Engineer: The target is an SCP2 domain-containing protein: MAYIRMNERPEIPDYITHTEYFNHLLKDRVNNSPISKIPNLSAIIQFEITDRGKGIWYVVVENGFVTEVTKEMLEKPTCVFILDSDTFLSILRREITPQKAFFKGKVTIKGNMLLALKMNILVEYM

The starting antibody Fv is: VH: QVQLVQSGAEVKKPGASVKVSCKASGYDEEINNSHWVRQAPGQGLEWMGYIIPKQGIEKYNEKFRGKATMTSDTSASTAYMELSSLRSDDTAVYYCARMSDDGITLEYWGQGTTVTVSS VL: DIVMTQSPSTLSASVGDRVTITCKASQDLGGELAWYQQKPGKAPKLLISDTDTLQSGVPSRFSGSGSGTEFTLTISSLQPDDFATYFCQQMNMLSATFGQGTKLEIK

The two are predicted to dock like this:
């Protein structure tokens, strides 16, 4: 089945926590339809949030589309982002770019740095 | 206010090495990056690489991999760039630079260090 | 790698002229583009960040615009102090790239 062009993502509510974002806002969108198109990308992206109900979430991209969001451990993530809740939410709200956050030391990145560049694109659809 | 002061001009023979220093002062935040930029005589600006000591990250422009080695001494607020196996086409002004608070532009620049390689 | 191409390479103009310098990127930059001014014998000076954000102390006659892959620097009324070389620049986590420069000369 061919996917059509993905829609612009919804506005991120001011009141949302990162836990509510991953477990509900993002997960429910992914369950309803594929999110974002990043050509020729398949990856497992691990997000580790370090405070305010810290935790680890996995975002799965298959053939350019976000197809799964889960807290269930997935082995061998392609890229790992480690950041606090405020930084994560600021990136989602476009208050700081992932690149700016990286250079300011607000994000630790492990794994494939080329994938990290594509986070600017992914954030536009997440 | 932030100030970057580089070591003085160097004249070297082919095959030698040179180590340029860049001391930062007035930077209120923990130093999180150091960039190096080359400018050959009459030419444009050429990014050489960066280091982020806090994260243990070094990234080199492929052109300078194996030629340049960037290091830092965070306790002395000093970055270093060493060029090895110098050739005449390494003659250039070498700048250190540091990123702005917003994290994507090179706001602070050293005065430049002229390295001249002649036989 | 991202390629940054400036045009023109050299621009001759008179005091009072409006000048425009163009920078084209090989990839979408998402608005993360900077402009620098460099005078002979001096280090580059940051003029504009994020496409259109003027740095403190930069005269209001300088402005930036653009999006995606094409960006412009405009000087609305050229002053004697503005004769210099101008560079655009992008940066990401893997590399930074300067345009080749535009030398702005007095006519």
């Amino acid at each position: 089945m061919a996917y059509i062009r993905m829609n612009e993502r919804p506005e991120i509510p001011d009141y949302i926590t990162h836990t509510e974002y991953f477990n509900h806002l993002l997960k429910d969108r992914v369950n309803n339809s594929p999110i974002s198109k990043i050509p020729n990308l398949s990856a497992i992206i691990q997000f580790e949030i370090t405070d305010r109900g810290k935790g680890i979430w996995y975002v799965v991209v298959e053939n350019g589309f976000v197809t799964e969001v889960t807290k269930e451990m997935l082995e061998k993530p392609t890229c790992v982002f480690i950041l606090d809740s405020d930084t994560f939410l600021s990136i989602l709200r476009r208050e700081i770019t992932p690149q700016k956050a990286f250079f300011k030391g607000k994000v630790t990145i492990k794994g494939n740095m080329l994938l990290a560049l594509k986070m600017n694109i992914l954030v536009e659809y997440m | 206010q932030v100030q970057l002061v580089q070591s003085g001009a160097e004249v070297k023979k082919p095959g030698a090495s040179v180590k340029v220093s860049c001391k930062a002062s007035g930077y209120d935040e923990e130093i999180n990056n150091s960039h190096w930029v080359r400018q050959a005589p009459g030419q444009g600006l050429e990014w050489m690489g960066y280091i982020i000591p806090k994260q243990g990250i070094e990234k080199y422009n492929e052109k300078f991999r194996g030629k340049a080695t960037m290091t830092s001494d965070t306790s002395a607020s000093t970055a270093y760039m060493e060029l090895s196996s110098l050739r005449s086409d390494d003659t250039a002004v070498y700048y250190c630079a540091r990123m702005s608070d917003d994290g994507i532009t090179l706001e602070y620049w050293g005065q430049g260090t002229t390295v001249t390689v002649s036989s | 790698d991202i390629v940054m191409t400036q045009s023109p390479s050299t621009l001759s103009a008179s005091v009072g002229d409006r000048v425009t310098i163009t920078c084209k990127a090989s990839q979408d930059l998402g608005g993360e583009l900077a402009w620098y001014q460099q005078k002979p014998g001096k280090a580059p000076k940051l003029l504009i960040s994020d496409t259109d954000t003027l740095q403190s102390g930069v005269p209001s006659r300088f402005s930036g615009s653009g999006s995606g892959t094409e960006f412009t620097l405009t000087i609305s009324s050229l002053q004697p102090d503005d004769f210099a070389t101008y560079f655009c620049q992008q940066m990401n986590m893997l590399s930074a790239t300067f345009g080749q420069g535009t030398k702005l000369e007095i006519k």

Analyst: All structures and binding effects discussed here are predicted, not measured.

Engineer: Numbering each chain sequentially, what does heavy-chain Q55N + light-chain M93I do?

Analyst: Predicted binding is improved, and both changes are kept. In CDR-L3, light-chain Ile93 stays against target Phe102, Phe103, Met113, Ala116 and Leu117, trading Gln99 and Ile109 for Met119. In CDR-H2, heavy-chain Asn55 retains the hydrogen bond to the target's Val107 backbone and adds contact with Gly105. The more rigid isoleucine may suit that hydrophobic patch, but either change could be responsible.

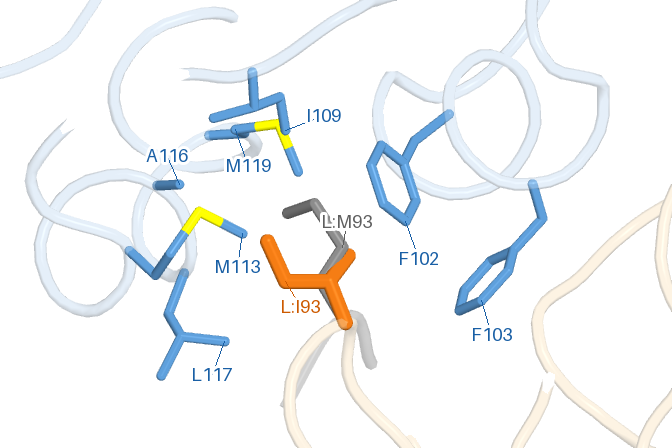
Light-chain M93I is shown with the old side chain gray, the new one orange, and target residues including Phe102, Met113 and Leu117 blue. Here and below, any dashes link polar atoms that lie close in one sampled model; some don't hold up in repeat predictions, and the text doesn't count them.

Engineer: What about heavy-chain I31G, in CDR-H1?

Analyst: Predicted binding is essentially unchanged, so isoleucine stays. It has no consistent target contact here, and glycine only grazes target Phe103, Lys104 and Gly105. Neighbouring heavy-chain Asn32 leaves target Lys104, apparently at little cost.

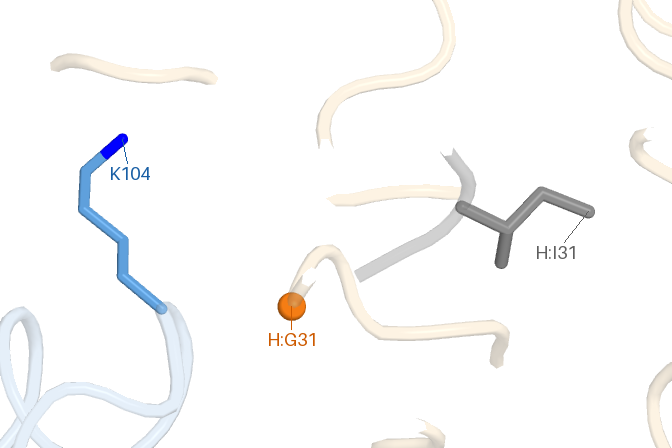
Heavy-chain I31G is shown near target Lys104, with the old binder overlaid on the new pose.

Engineer: How does heavy-chain N32D + heavy-chain Y50A + light-chain L94I fare?

Analyst: Predicted binding is greatly reduced. In the best design so far, heavy-chain Asn32 meets target Lys104, heavy-chain Tyr50 lies against target Phe102 and Phe103, and light-chain Leu94 touches target Met113 and Leu117. The mutant cannot be placed reliably, so its contacts are unknown. Removing an aromatic ring beside two phenylalanines is one plausible cause.

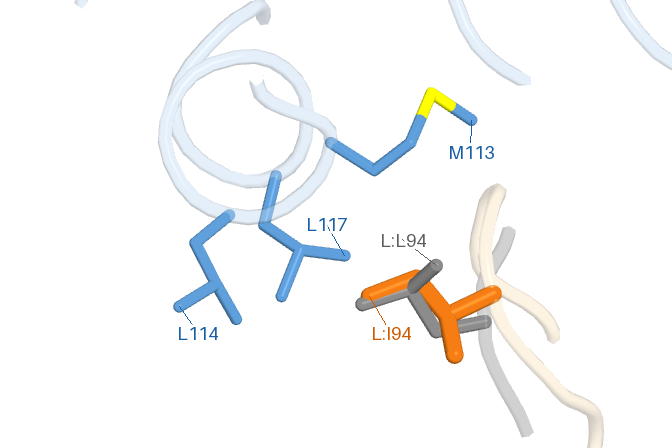
Light-chain L94I appears with target Met113, Leu114 and Leu117.

Engineer: And heavy-chain N33T?

Analyst: This improves predicted binding and is carried forward. The CDR-H1 asparagine only brushes target Phe103, whereas threonine rests against it and hydrogen-bonds to its backbone, probably helped by having both a methyl and a hydroxyl. Nearby, heavy-chain Glu30 gains a salt bridge to target Lys104, and heavy-chain Ile31 reaches target Lys100 and Lys104, while heavy-chain Asn32 and Asn55 lose contacts.

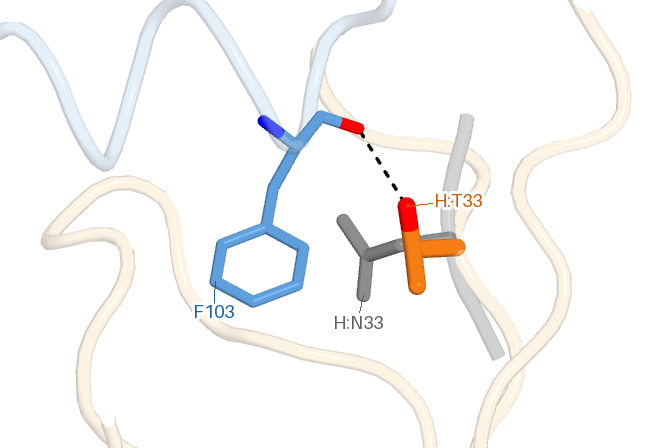
Heavy-chain N33T is drawn beside target Phe103.

Engineer: What happens with heavy-chain E30Q + T33L + I52R?

Analyst: Predicted binding is reduced. Heavy-chain Gln30 loses the salt bridge to target Lys104, and heavy-chain Leu33 touches target Phe103 without the hydrogen bond. Heavy-chain Arg52 exchanges isoleucine's packing against target Phe102 and Phe103 for a hydrogen bond to the Phe102 backbone. Any of these losses might outweigh the contacts gained elsewhere.

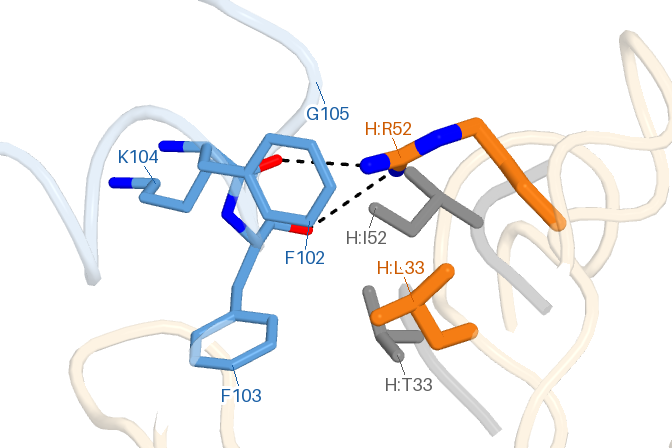
Heavy-chain I52R + T33L is shown with target Phe102, Phe103, Lys104 and Gly105.

Engineer: What about heavy-chain Y50L + light-chain N92Q?

Analyst: The pair sharply reduces predicted binding. Beforehand, heavy-chain Tyr50 contacts target Phe102 and Phe103, and light-chain Asn92 contacts target Leu117. There is no dependable model of the mutant complex to explain the drop. This is another poor result without that tyrosine, although neither isolates its role.

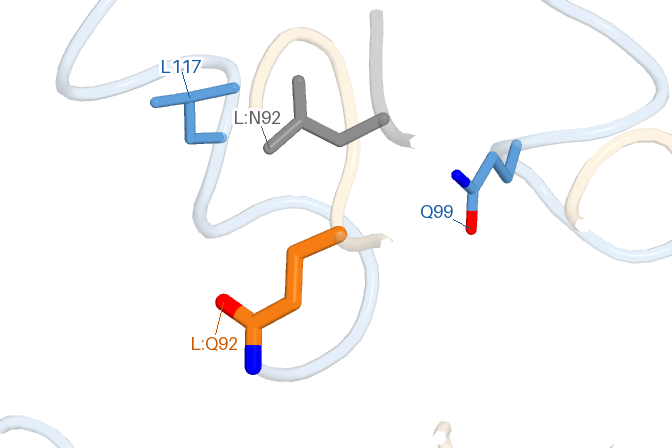
Light-chain N92Q appears with target Gln99 and Leu117.

Engineer: How does heavy-chain I31A + heavy-chain H35V + light-chain L94F compare?

Analyst: It has reduced predicted binding. Heavy-chain Ala31 gives up contact with target Lys100 and Lys104, and heavy-chain Val35 loses histidine's faint touch on target Phe103. Light-chain Phe94 adds target Leu114 to Met113 and Leu117, but light-chain Ile93 loses Leu117. The bigger ring may displace its neighbour, though the heavy-chain changes could matter as much.

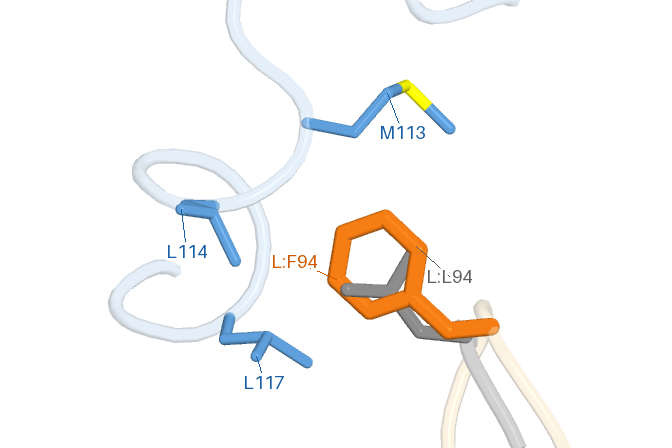
Light-chain L94F is drawn with target Met113, Leu114 and Leu117.

Engineer: And heavy-chain G103N, in CDR-H3?

Analyst: Predicted binding stays about the same, so glycine remains. Its backbone hydrogen-bonds to target Gln99, whereas asparagine merely skims target Lys100. Heavy-chain Ile31 also leaves both target lysines, suggesting that these contacts are dispensable here.

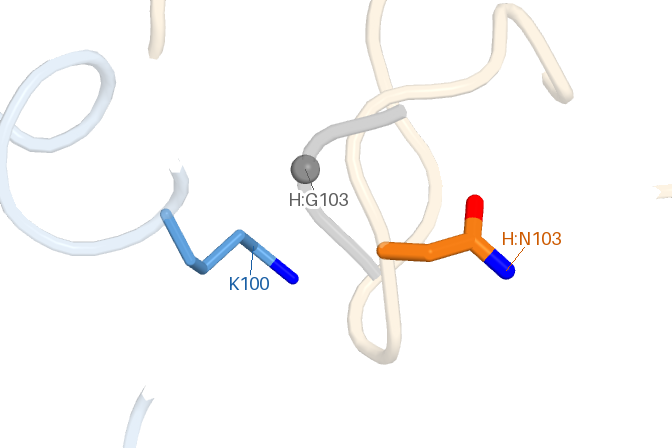
Heavy-chain G103N is shown near target Lys100.

Engineer: What does heavy-chain N55G + M99L do?

Analyst: Predicted binding is strongly reduced. Heavy-chain Gly55 loses only marginal contacts, and heavy-chain Leu99, in CDR-H3, meets target Phe103 as methionine does. Elsewhere, heavy-chain Glu30 loses its salt bridge and CDR-H3 contacts rearrange around target Gln99 and Lys100. Altered loop shape is possible, but contacts at the changed positions don't explain so large a drop.

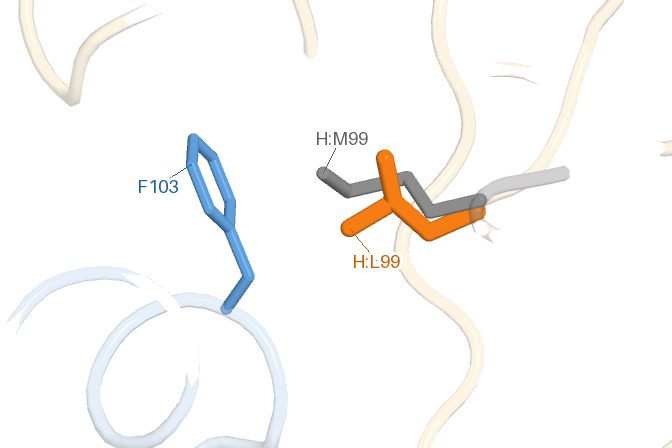
Heavy-chain M99L appears beside target Phe103.

Engineer: What about heavy-chain D101A + light-chain L94F?

Analyst: This mutant's predicted binding is greatly reduced. Heavy-chain Asp101 hydrogen-bonds through its backbone to target Lys100, while alanine only grazes target Lys104. Light-chain Phe94 keeps leucine's partners and adds target Ala116, but heavy-chain Thr33 loses its packing against target Phe103. Removing a negative charge near two lysines may hurt, although L94F also occurs in an earlier mutant with reduced predicted binding.

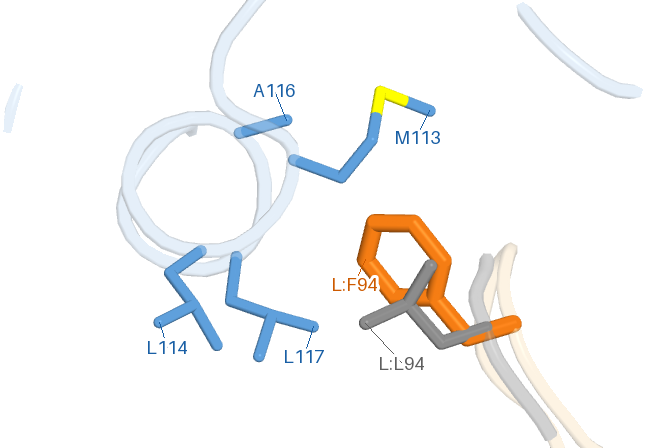
Light-chain L94F is shown with target Met113, Leu114, Ala116 and Leu117.

Engineer: How does heavy-chain E30Y + heavy-chain M99I + light-chain N92W fare?

Analyst: There is a large reduction in predicted binding. Heavy-chain Tyr30 replaces the salt bridge to target Lys104 with simple packing. Heavy-chain Ile99 keeps target Phe103 and adds Lys104. Light-chain Trp92 still touches target Leu117, but light-chain Ile93 no longer does. Lost charge pairing or crowding by larger rings could contribute.

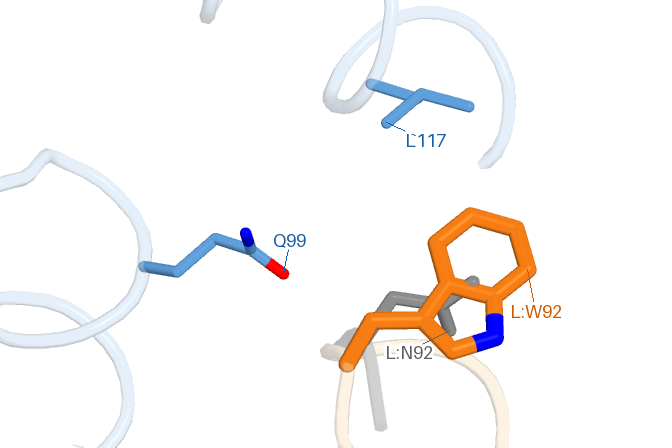
Light-chain N92W is drawn with target Gln99 and Leu117.

Engineer: And light-chain E32Y + T51A + M91I?

Analyst: Predicted binding is improved, making this the best design so far. Light-chain Tyr32, in CDR-L1, brushes target Asn120 as glutamate does, and also Thr97. Light-chain position 51 has no consistent contact either way. Light-chain Ile91 preserves methionine's packing against target Phe103 and the hydrogen bond from its own backbone to target Gln99. Such similar contacts leave the gain unexplained.

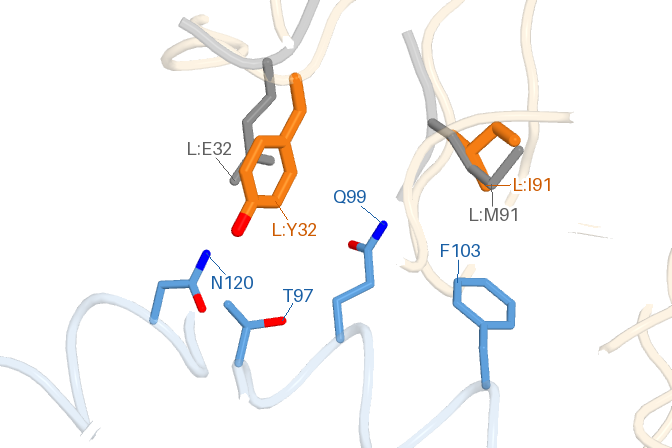
Light-chain M91I + E32Y appears with target Thr97, Gln99, Phe103 and Asn120.

Engineer: What happens with heavy-chain T33V?

Analyst: It reduces predicted binding. Valine has nearly threonine's shape and still rests against target Phe103, but cannot make the side-chain hydrogen bond to its backbone. Heavy-chain Tyr50 also loses target Phe102. This single change suggests that the hydroxyl matters, so threonine stays.

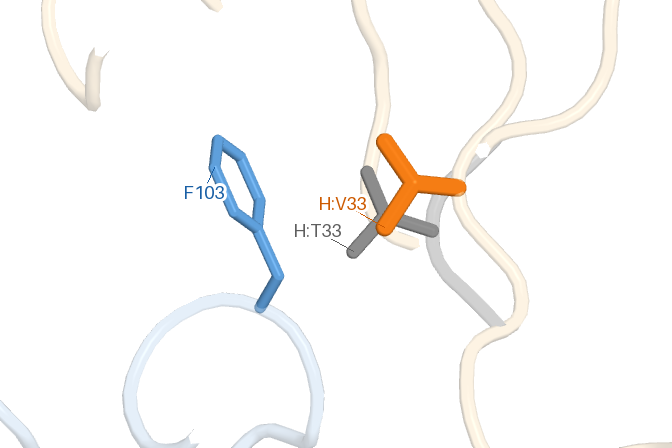
Heavy-chain T33V is shown beside target Phe103.

Engineer: What about heavy-chain T33L + heavy-chain D101T + light-chain I93M?

Analyst: Predicted binding is sharply reduced. Heavy-chain Leu33 again lacks the hydrogen bond to target Phe103. Heavy-chain Thr101 keeps its backbone hydrogen bond but loses the salt bridges that aspartate now makes with target Lys100 and Lys104. Light-chain Met93 gains target Ile109 while losing Met113 and Met119. The polar losses are plausible causes, though the three effects cannot be separated.

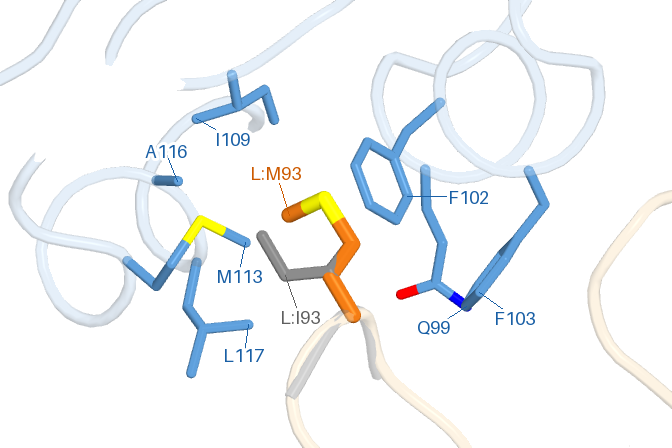
Light-chain I93M is drawn with target residues including Phe102, Ile109, Met113 and Leu117.

Engineer: Which design is best overall?

Analyst: The one carrying heavy-chain N33T + Q55N and light-chain E32Y + T51A + M91I + M93I. Its predicted binding is greatly improved over the start, with moderate confidence in the modelled interface. Its sequence is: VH: QVQLVQSGAEVKKPGASVKVSCKASGYDEEINTSHWVRQAPGQGLEWMGYIIPKNGIEKYNEKFRGKATMTSDTSASTAYMELSSLRSDDTAVYYCARMSDDGITLEYWGQGTTVTVSS VL: DIVMTQSPSTLSASVGDRVTITCKASQDLGGYLAWYQQKPGKAPKLLISDADTLQSGVPSRFSGSGSGTEFTLTISSLQPDDFATYFCQQINILSATFGQGTKLEIK

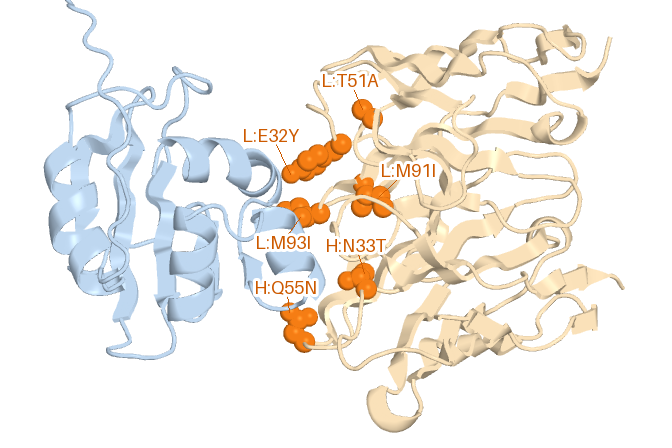
The whole final complex shows the target in pale blue and the binder in pale orange, with side chains that differ from the start as orange spheres.

Engineer: What does this target want from a binder?

Analyst: The predictions favor hydrophobic cover over target Phe102 and Phe103, supplied by heavy-chain Tyr50, Ile52 and Met99 and light-chain Ile91. Aliphatic light-chain Ile93 and Leu94 extend it over target Met113 and Leu117, with the compact light-chain Asn92 alongside.

They also favor polar partners beside that patch: a small hydroxyl-bearing threonine at heavy-chain 33 for the target's Phe103 backbone, and an acidic heavy-chain Asp101 for target Lys100 and Lys104. The threonine has the clearest support, because single changes isolate it.

The predictions argue against losing that hydroxyl and, more tentatively, against removing the acids at heavy-chain 30 and 101, replacing heavy-chain Tyr50 or Met99, or enlarging light-chain 92 and 94. Those latter cautions all rest on mutants with several changes at once.